# Reading the interface between a minibinder and RimM

A tyrosine on one strand of our target lies against the starting binder's second helix, among leucines and a proline. The target is the ribosome maturation factor RimM from Flavobacteriia. The minibinder meets it with two helices and a tail that pairs with another target strand.

Target sequence: MEGYFQLGYLRKKHGYKGEVILHVESDHPARYASLDVLFFEEAGQPIPYFVSSIRTHITSEFILRLEDADDEASVQSLVGKAVFLPEEDLPELDDDQYYYHEIIGFDVKDAAVSETMTLEDVIERPGQPLLVLSHPQRENPIYIPLVDEFVVSMDKKAKCLTLAAPAELYSLGD

Starting binder: MPSRSDEEEEEEYLSELLRALHEMLRRTPRGSPEWRELFRAYLRIFEILIEYLQRSGGRRRRRRSSHSYYRIKR

Structure prediction before any mutation:
């Protein structure tokens, strides 16, 4: 859904009085402790719901009540749905930090590979994120773990990510 | 029919194994015989993970958080 990022999802009902648990997928969940509006996607469109109350439950989880969906049937229909916020609500990052979505489409260079590659995606997985690269002369994507030892530089102005990964990783999946 | 959760569990285990192997490689002198054997194991496990990712065509992404970020080491 363009212009929005996924904050998390509604995990389950809480109690019998129209409350629901929001699970937040963030390294800094406390930033969302005073949330006043959230969005669901319906047919590609953002649908707003106002938050009438919110409180901390456990780490990364909040108990909330939605103004227009506070009876048990309404809450049940929302359980499991992804929750979105406008991209404007993302924190500004320091100059040495980059959101994954900002670097999609960057040129990717490594001395081990003569051709310039393109960053197609970042896959978040248990353990380490994976960079998904396209190579102009290959059909299959190249996968490179996103770890500090392999990253030489990220240049947002040039839209270029420079890597120094083991050469053998570029030969896997031929 | 095999369940998709079985394949997801296998990918998660492989990912965790790769992380552990990477940590072992960090603690091993680069270029040593032990390092080279660990690196071969790392490559074999990573190749298996790539096969799973290619079979799914990348469609089985559980989710991607757009507020996740990378910090450049200074």
């Amino acid at each position: 859904m363009e212009g929005y990022f996924q904050l998390g999802y509604l995990r389950k009902k809480h109690g019998y009085k129209g409350e629901v648990i929001l699970h937040v997928e963030s390294d800094h969940p406390a930033r969302y402790a005073s949330l006043d509006v959230l969005f669901f996607e319906e047919a590609g469109q953002p649908i707003p719901y106002f938050v009438s109350s919110i409180r901390t439950h456990i780490t990364s989880e909040f108990i909330l009540r939605l103004e227009d969906a506070d009876d048990e049937a309404s809450v049940q229909s929302l359980v499991g749905k992804a929750v979105f916020l406008p991209e404007e609500d993302l924190p500004e990052l320091d100059d040495d930090q980059y959101y994954y979505h900002e670097i999609i489409g960057f040129d990717v260079k490594d001395a081990a590979v003569s051709e310039t590659m393109t960053l197609e995606d970042v896959i978040e997985r248990p353990g380490q994120p994976l960079l998904v690269l396209s190579h102009p002369q290959r059909e299959n994507p190249i996968y490179i773990p996103l770890v500090d030892e392999f990253v030489v530089s990220m240049d947002k102005k040039a839209k270029c990510l420079t890597l120094a990964a083991p050469a053998e990783l570029y030969s896997l999946g031929d | 029919m095999p369940s998709r959760s079985d394949e997801e569990e296998e990918e998660e285990y492989l990912s965790e194994l790769l992380r552990a192997l990477h940590e072992m490689l960090r603690r091993t002198p680069r270029g040593s015989p032990e390092w080279r054997e660990l690196f071969r194991a790392y490559l074999r496990i990573f190749e298996i993970l790539i096969e799973y990712l290619q079979r799914s065509g990348g469609r089985r992404r559980r989710r991607r958080s757009s507020h996740s970020y990378y910090r450049i080491k200074r």

All structures and binding changes here are computed, and none is confirmed by measurement. Each mutant is built on and compared with the incumbent, the best design so far. Mutations always refer to the binder.

## The tail and the helices

H22N/H67R/R71Y is predicted to be harmful. The binder's His67 packs against the target's Phe5, Leu7 and Leu90 and hydrogen-bonds to the backbone of Glu25 and Ser26, whereas arginine finds no stable contact. Asn22 only grazes the target's Val147, and Tyr71 gives up a salt bridge to its Asp96. Any of these losses could matter.

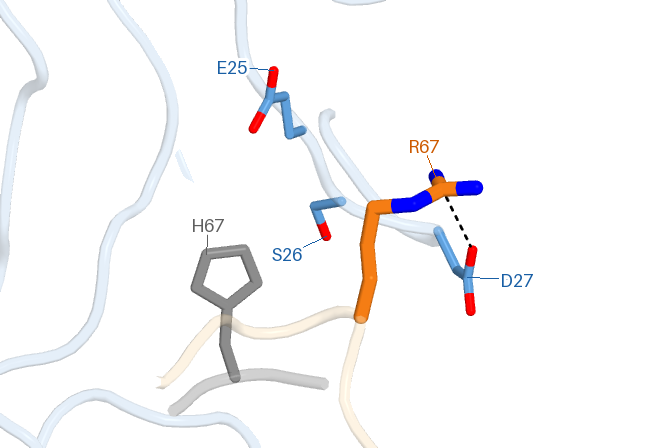
H67R near the target's Glu25, Ser26 and Asp27, with the old binder overlaid on the new pose, the old side chain gray, the new one orange and target residues blue. Each close-up shows one of several predicted models, with close polar atoms joined by dashes; the discussion ignores those that don't recur across predictions.

E11Q/F46Y is predicted to be very harmful, leaving no reliable binding pose. In the incumbent, Glu11 pairs with the target's Arg125, and Phe46 sits among its Leu130, Tyr143, Pro145, Leu169 and Leu172. A hydroxyl may be costly in this greasy patch, though the lost charge could contribute.

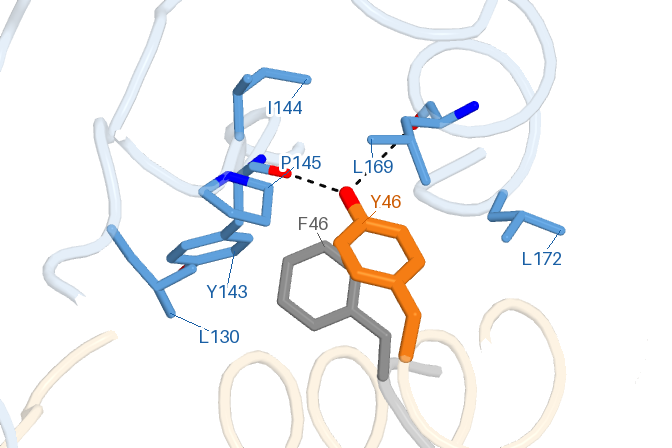
F46Y among the target's Leu130, Tyr143, Pro145, Leu169 and Leu172.

E16M/S66P/I72F is predicted to be helpful and becomes the incumbent. Met16 and Pro66 keep their packing on the target's Pro126 and Phe5, respectively, but each loses a hydrogen bond. Phe72 retains the backbone bond to the target's Asp96 and shifts from Tyr98 and Met154 to Val151 and Ser153. The ring may cover that surface better, or proline may stiffen the tail.

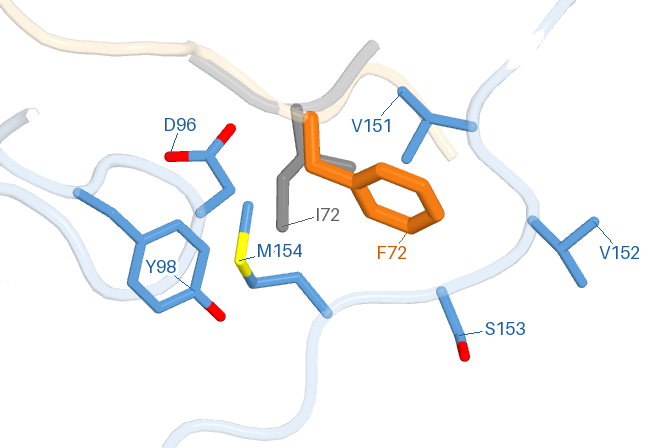
I72F beside the target's Asp96, Tyr98, Val151, Ser153 and Met154.

## The helical face and the adjoining loop

For I50F/L53A/Q54N, the prediction is very harmful, with no dependable pose. The binder's Ile50 and Leu53 both rest on the target's Tyr143, while Gln54 hardly reaches it. Enlarging one packing residue and shrinking the other plausibly spoils the fit.

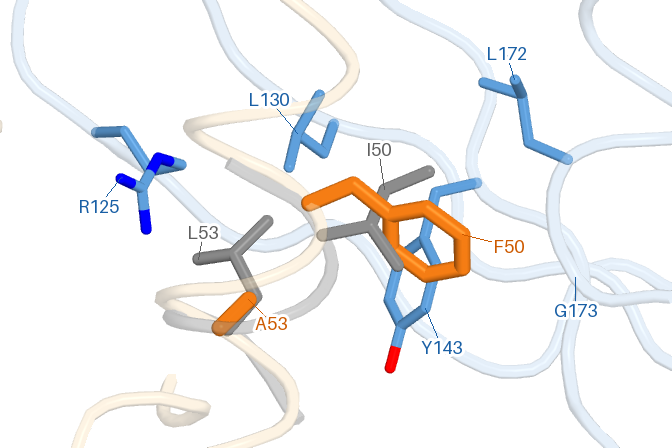
I50F and L53A near the target's Leu130, Tyr143 and Leu172.

R26Y/E47M/R62I is also predicted to be very harmful. Tyr26 still touches the target's Glu149 but cannot replace arginine's salt bridge. Met47 keeps the contact with the target's Leu172, and Ile62 adds almost nothing. The missing charge pair is a suspect, but the contacts do not fully explain so large a drop.

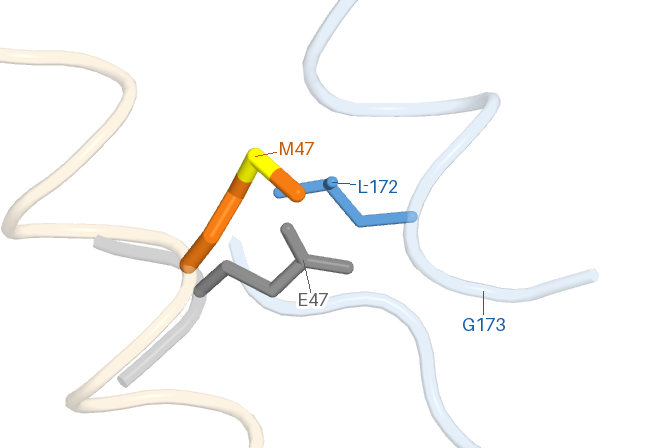
E47M beside the target's Leu172 and Gly173.

H22R/P66H/R71H is predicted to be harmful. Arg22, His66 and His71 gain hydrogen bonds to the target's Gln128, His101 and Asp96, respectively. Meanwhile the binder's His67 loses its hold on the target's Tyr32 and Leu90. New hydrogen bonds need not pay for disturbed packing.

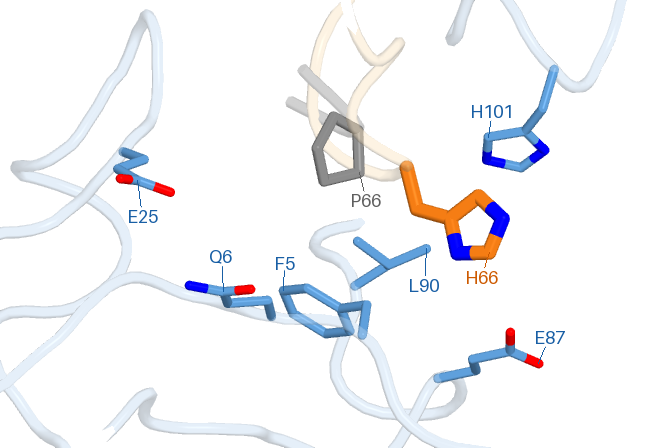
P66H near the target's Phe5, Glu25 and His101.

## The hydrophobic patch and the strand pairing

F46L/F72Y is predicted to be helpful and takes over as incumbent. Leu46 keeps the target's Pro145, Leu169 and Leu172 but releases Leu130 and Tyr143. The binder's Leu49 now reaches the target's Leu130, and its Leu53 reaches Ile123, so a smaller side chain may let the helix settle. Tyr72 keeps the backbone bond and packs on the target's Asp96 instead of Val151 and Ser153.

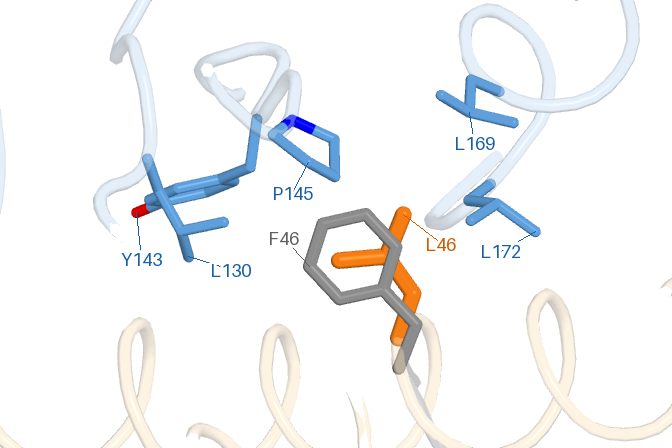
F46L among the target's Leu130, Tyr143, Pro145, Leu169 and Leu172.

R64G/Y72F comes out as harmless in the prediction, but with no gain the incumbent stays. Gly64 forfeits a salt bridge to the target's Asp121, while Phe72 packs against its Tyr98, Val151, Met154 and Leu161. The effects may cancel, or both may be small.

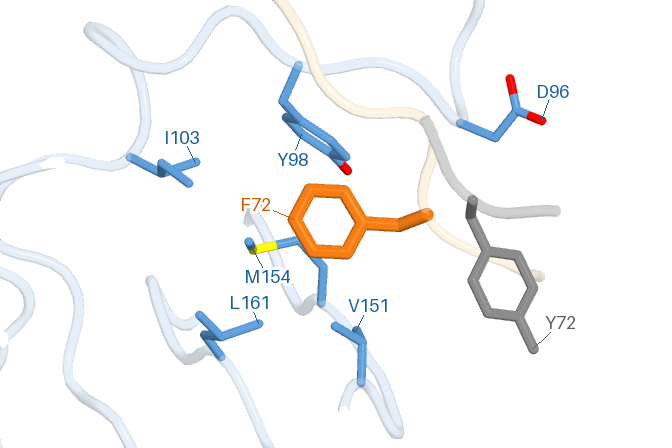
Y72F near the target's Tyr98, Val151, Met154 and Leu161, with the old binder overlaid on the new pose.

L18F/Y72Q is predicted to be harmful. Phe18 adds the target's Pro145 to its contact with Gln128, but the binder's Leu46 and Leu49 lose Leu169 and Leu130, perhaps through crowding. Gln72 preserves the backbone bond and touches the target's Ser153, but offers no ring for packing.

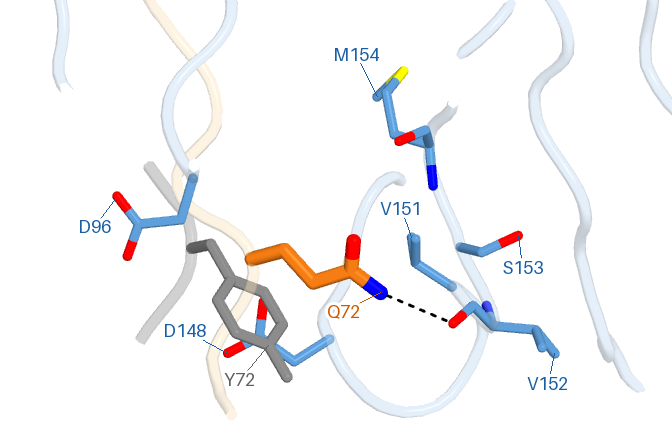
Y72Q near the target's Asp96, Val151 and Ser153.

The prediction for R61N/Y69W/K73H is harmless, and the incumbent remains. Trp69 covers the same target residues as tyrosine, Leu93, Gln97 and Tyr99, suggesting room for either ring. Position 61 has little contact before or after, and His73 only brushes the target's Asp148, where lysine packs.

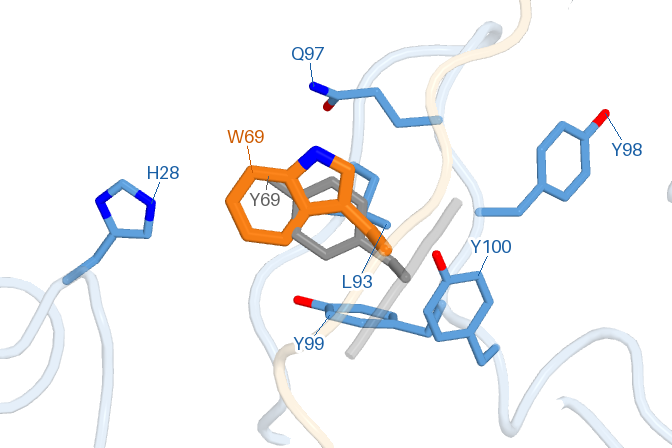
Y69W against the target's Leu93, Gln97 and Tyr99.

## Around the first helix

R19Q/H22D/F39L is predicted to be very harmful, and no trustworthy pose emerges. In the incumbent, His22 packs on the target's Val147 and Phe150 and hydrogen-bonds to Glu149, which would probably repel an aspartate. The other mutations alter residues resting on the target's Gly127 and Pro166, so the blame may be shared.

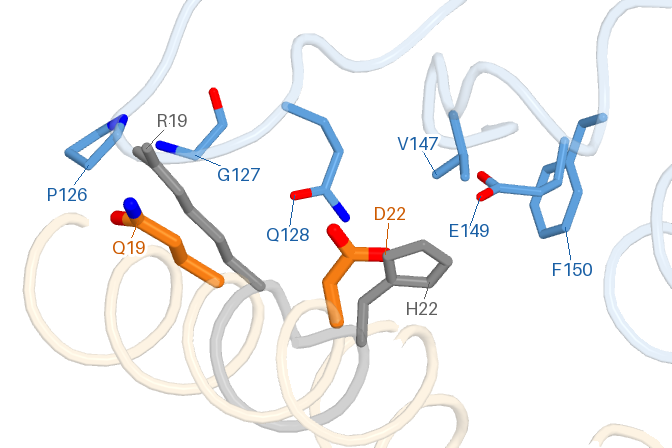
H22D and R19Q near the target's Gly127, Val147, Glu149 and Phe150.

L18K/R59L likewise yields no credible pose and is predicted to be very harmful. The binder's Leu18 packs on the target's Gln128, whereas Arg59 has no lasting contact. Lysine may bring a charge too close to the hydrophobic patch, although an effect on the binder's fold is also possible.

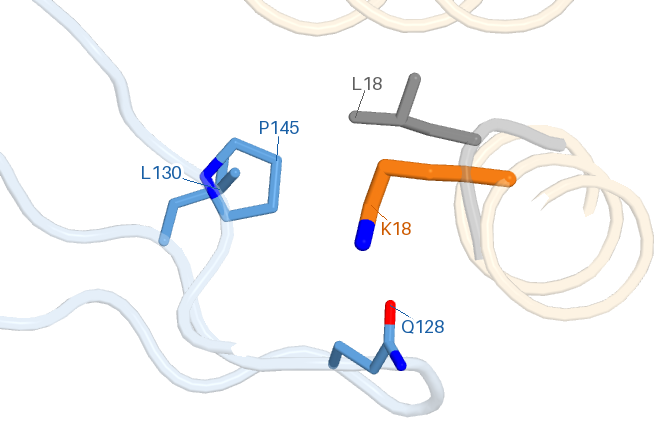
L18K near the target's Gln128, Leu130 and Pro145.

H22W/Y42W/Y72F is predicted to be helpful, giving a new incumbent. Trp22 keeps histidine's packing and its hydrogen bond to the target's Glu149, and now packs on that residue too. Where Tyr42 only skims the target, Trp42 lies against Pro145, Phe150 and Leu169. Phe72 adds the target's Val151, Val152 and Ser153. Broader nonpolar coverage is a likely reason, though no mutation is tested alone.

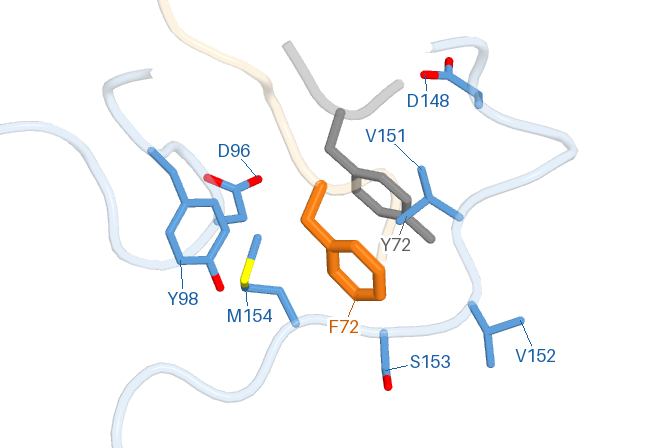
Y72F beside the target's Asp96, Val151, Val152 and Ser153.

## The loop before the strand

L53V/R64G/H67P is predicted to be harmless and does not displace the incumbent. Val53 keeps the target's Tyr143 but loses Ile123, and Gly64 drops the salt bridge. Pro67 loses a hydrogen bond to the target's Tyr32 yet still packs on Phe5 and Leu90, suggesting that packing matters more here than histidine itself.

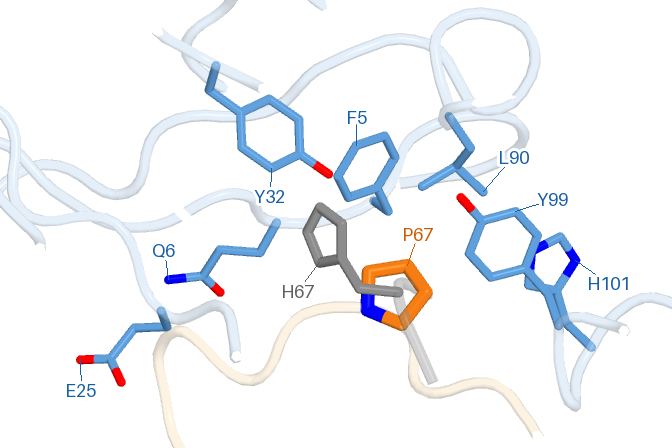
H67P near the target's Phe5, Tyr32, Leu90 and Tyr99.

E11I/R64G/S65R, too, is harmless by prediction, leaving the incumbent in place. Ile11 packs on the target's Arg125, where glutamate by now has no stable contact. Arg65 loses a backbone hydrogen bond to the target's Glu124. Gly64 again gives up the bridge to the target's Asp121, which appears dispensable.

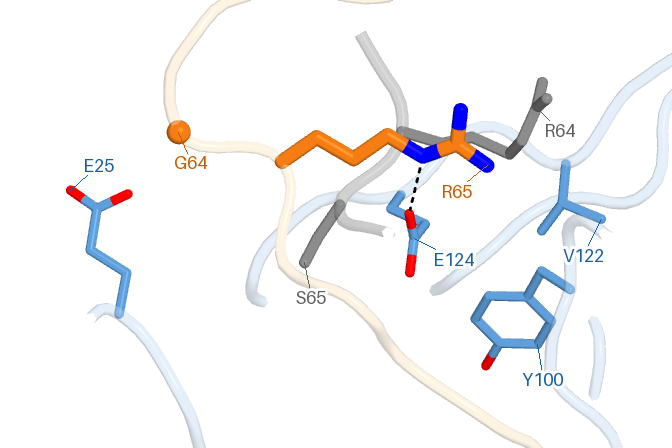
R64G and S65R near the target's Val122 and Glu124, with the old binder overlaid on the new pose.

## The whole interface

The best design carries E16M/H22W/Y42W/F46L/S66P/I72F and is predicted to bind far better than the start.

Final binder: MPSRSDEEEEEEYLSMLLRALWEMLRRTPRGSPEWRELFRAWLRILEILIEYLQRSGGRRRRRRSPHSYYRFKR

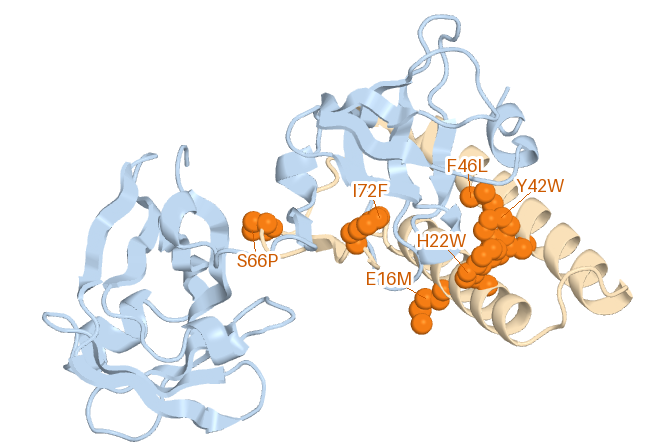
The final complex, with the target pale blue, the binder pale orange and side chains that differ from the start as orange spheres.

The predictions favor nonpolar coverage of the target's Leu130, Tyr143, Pro145, Phe150, Leu169 and Leu172. The binder supplies it with tryptophans at 22 and 42 and aliphatic side chains at 46, 49, 50 and 53. They also favor keeping the binder's Leu18, and its Arg26 opposite the target's Glu149.

In the tail, binder positions 68, 70 and 72 make backbone bonds to the target's Tyr100, Tyr98 and Asp96. The preferred designs have aromatic rings at 69, 70 and 72 and histidine or proline at 67, while position 64 appears tolerant.

Because the mutations come in groups, the cautions are inferences. The predictions argue against tyrosine at binder position 46, lysine at 18, aspartate at 22, arginine at 67, and a bulky ring at 50 combined with alanine at 53.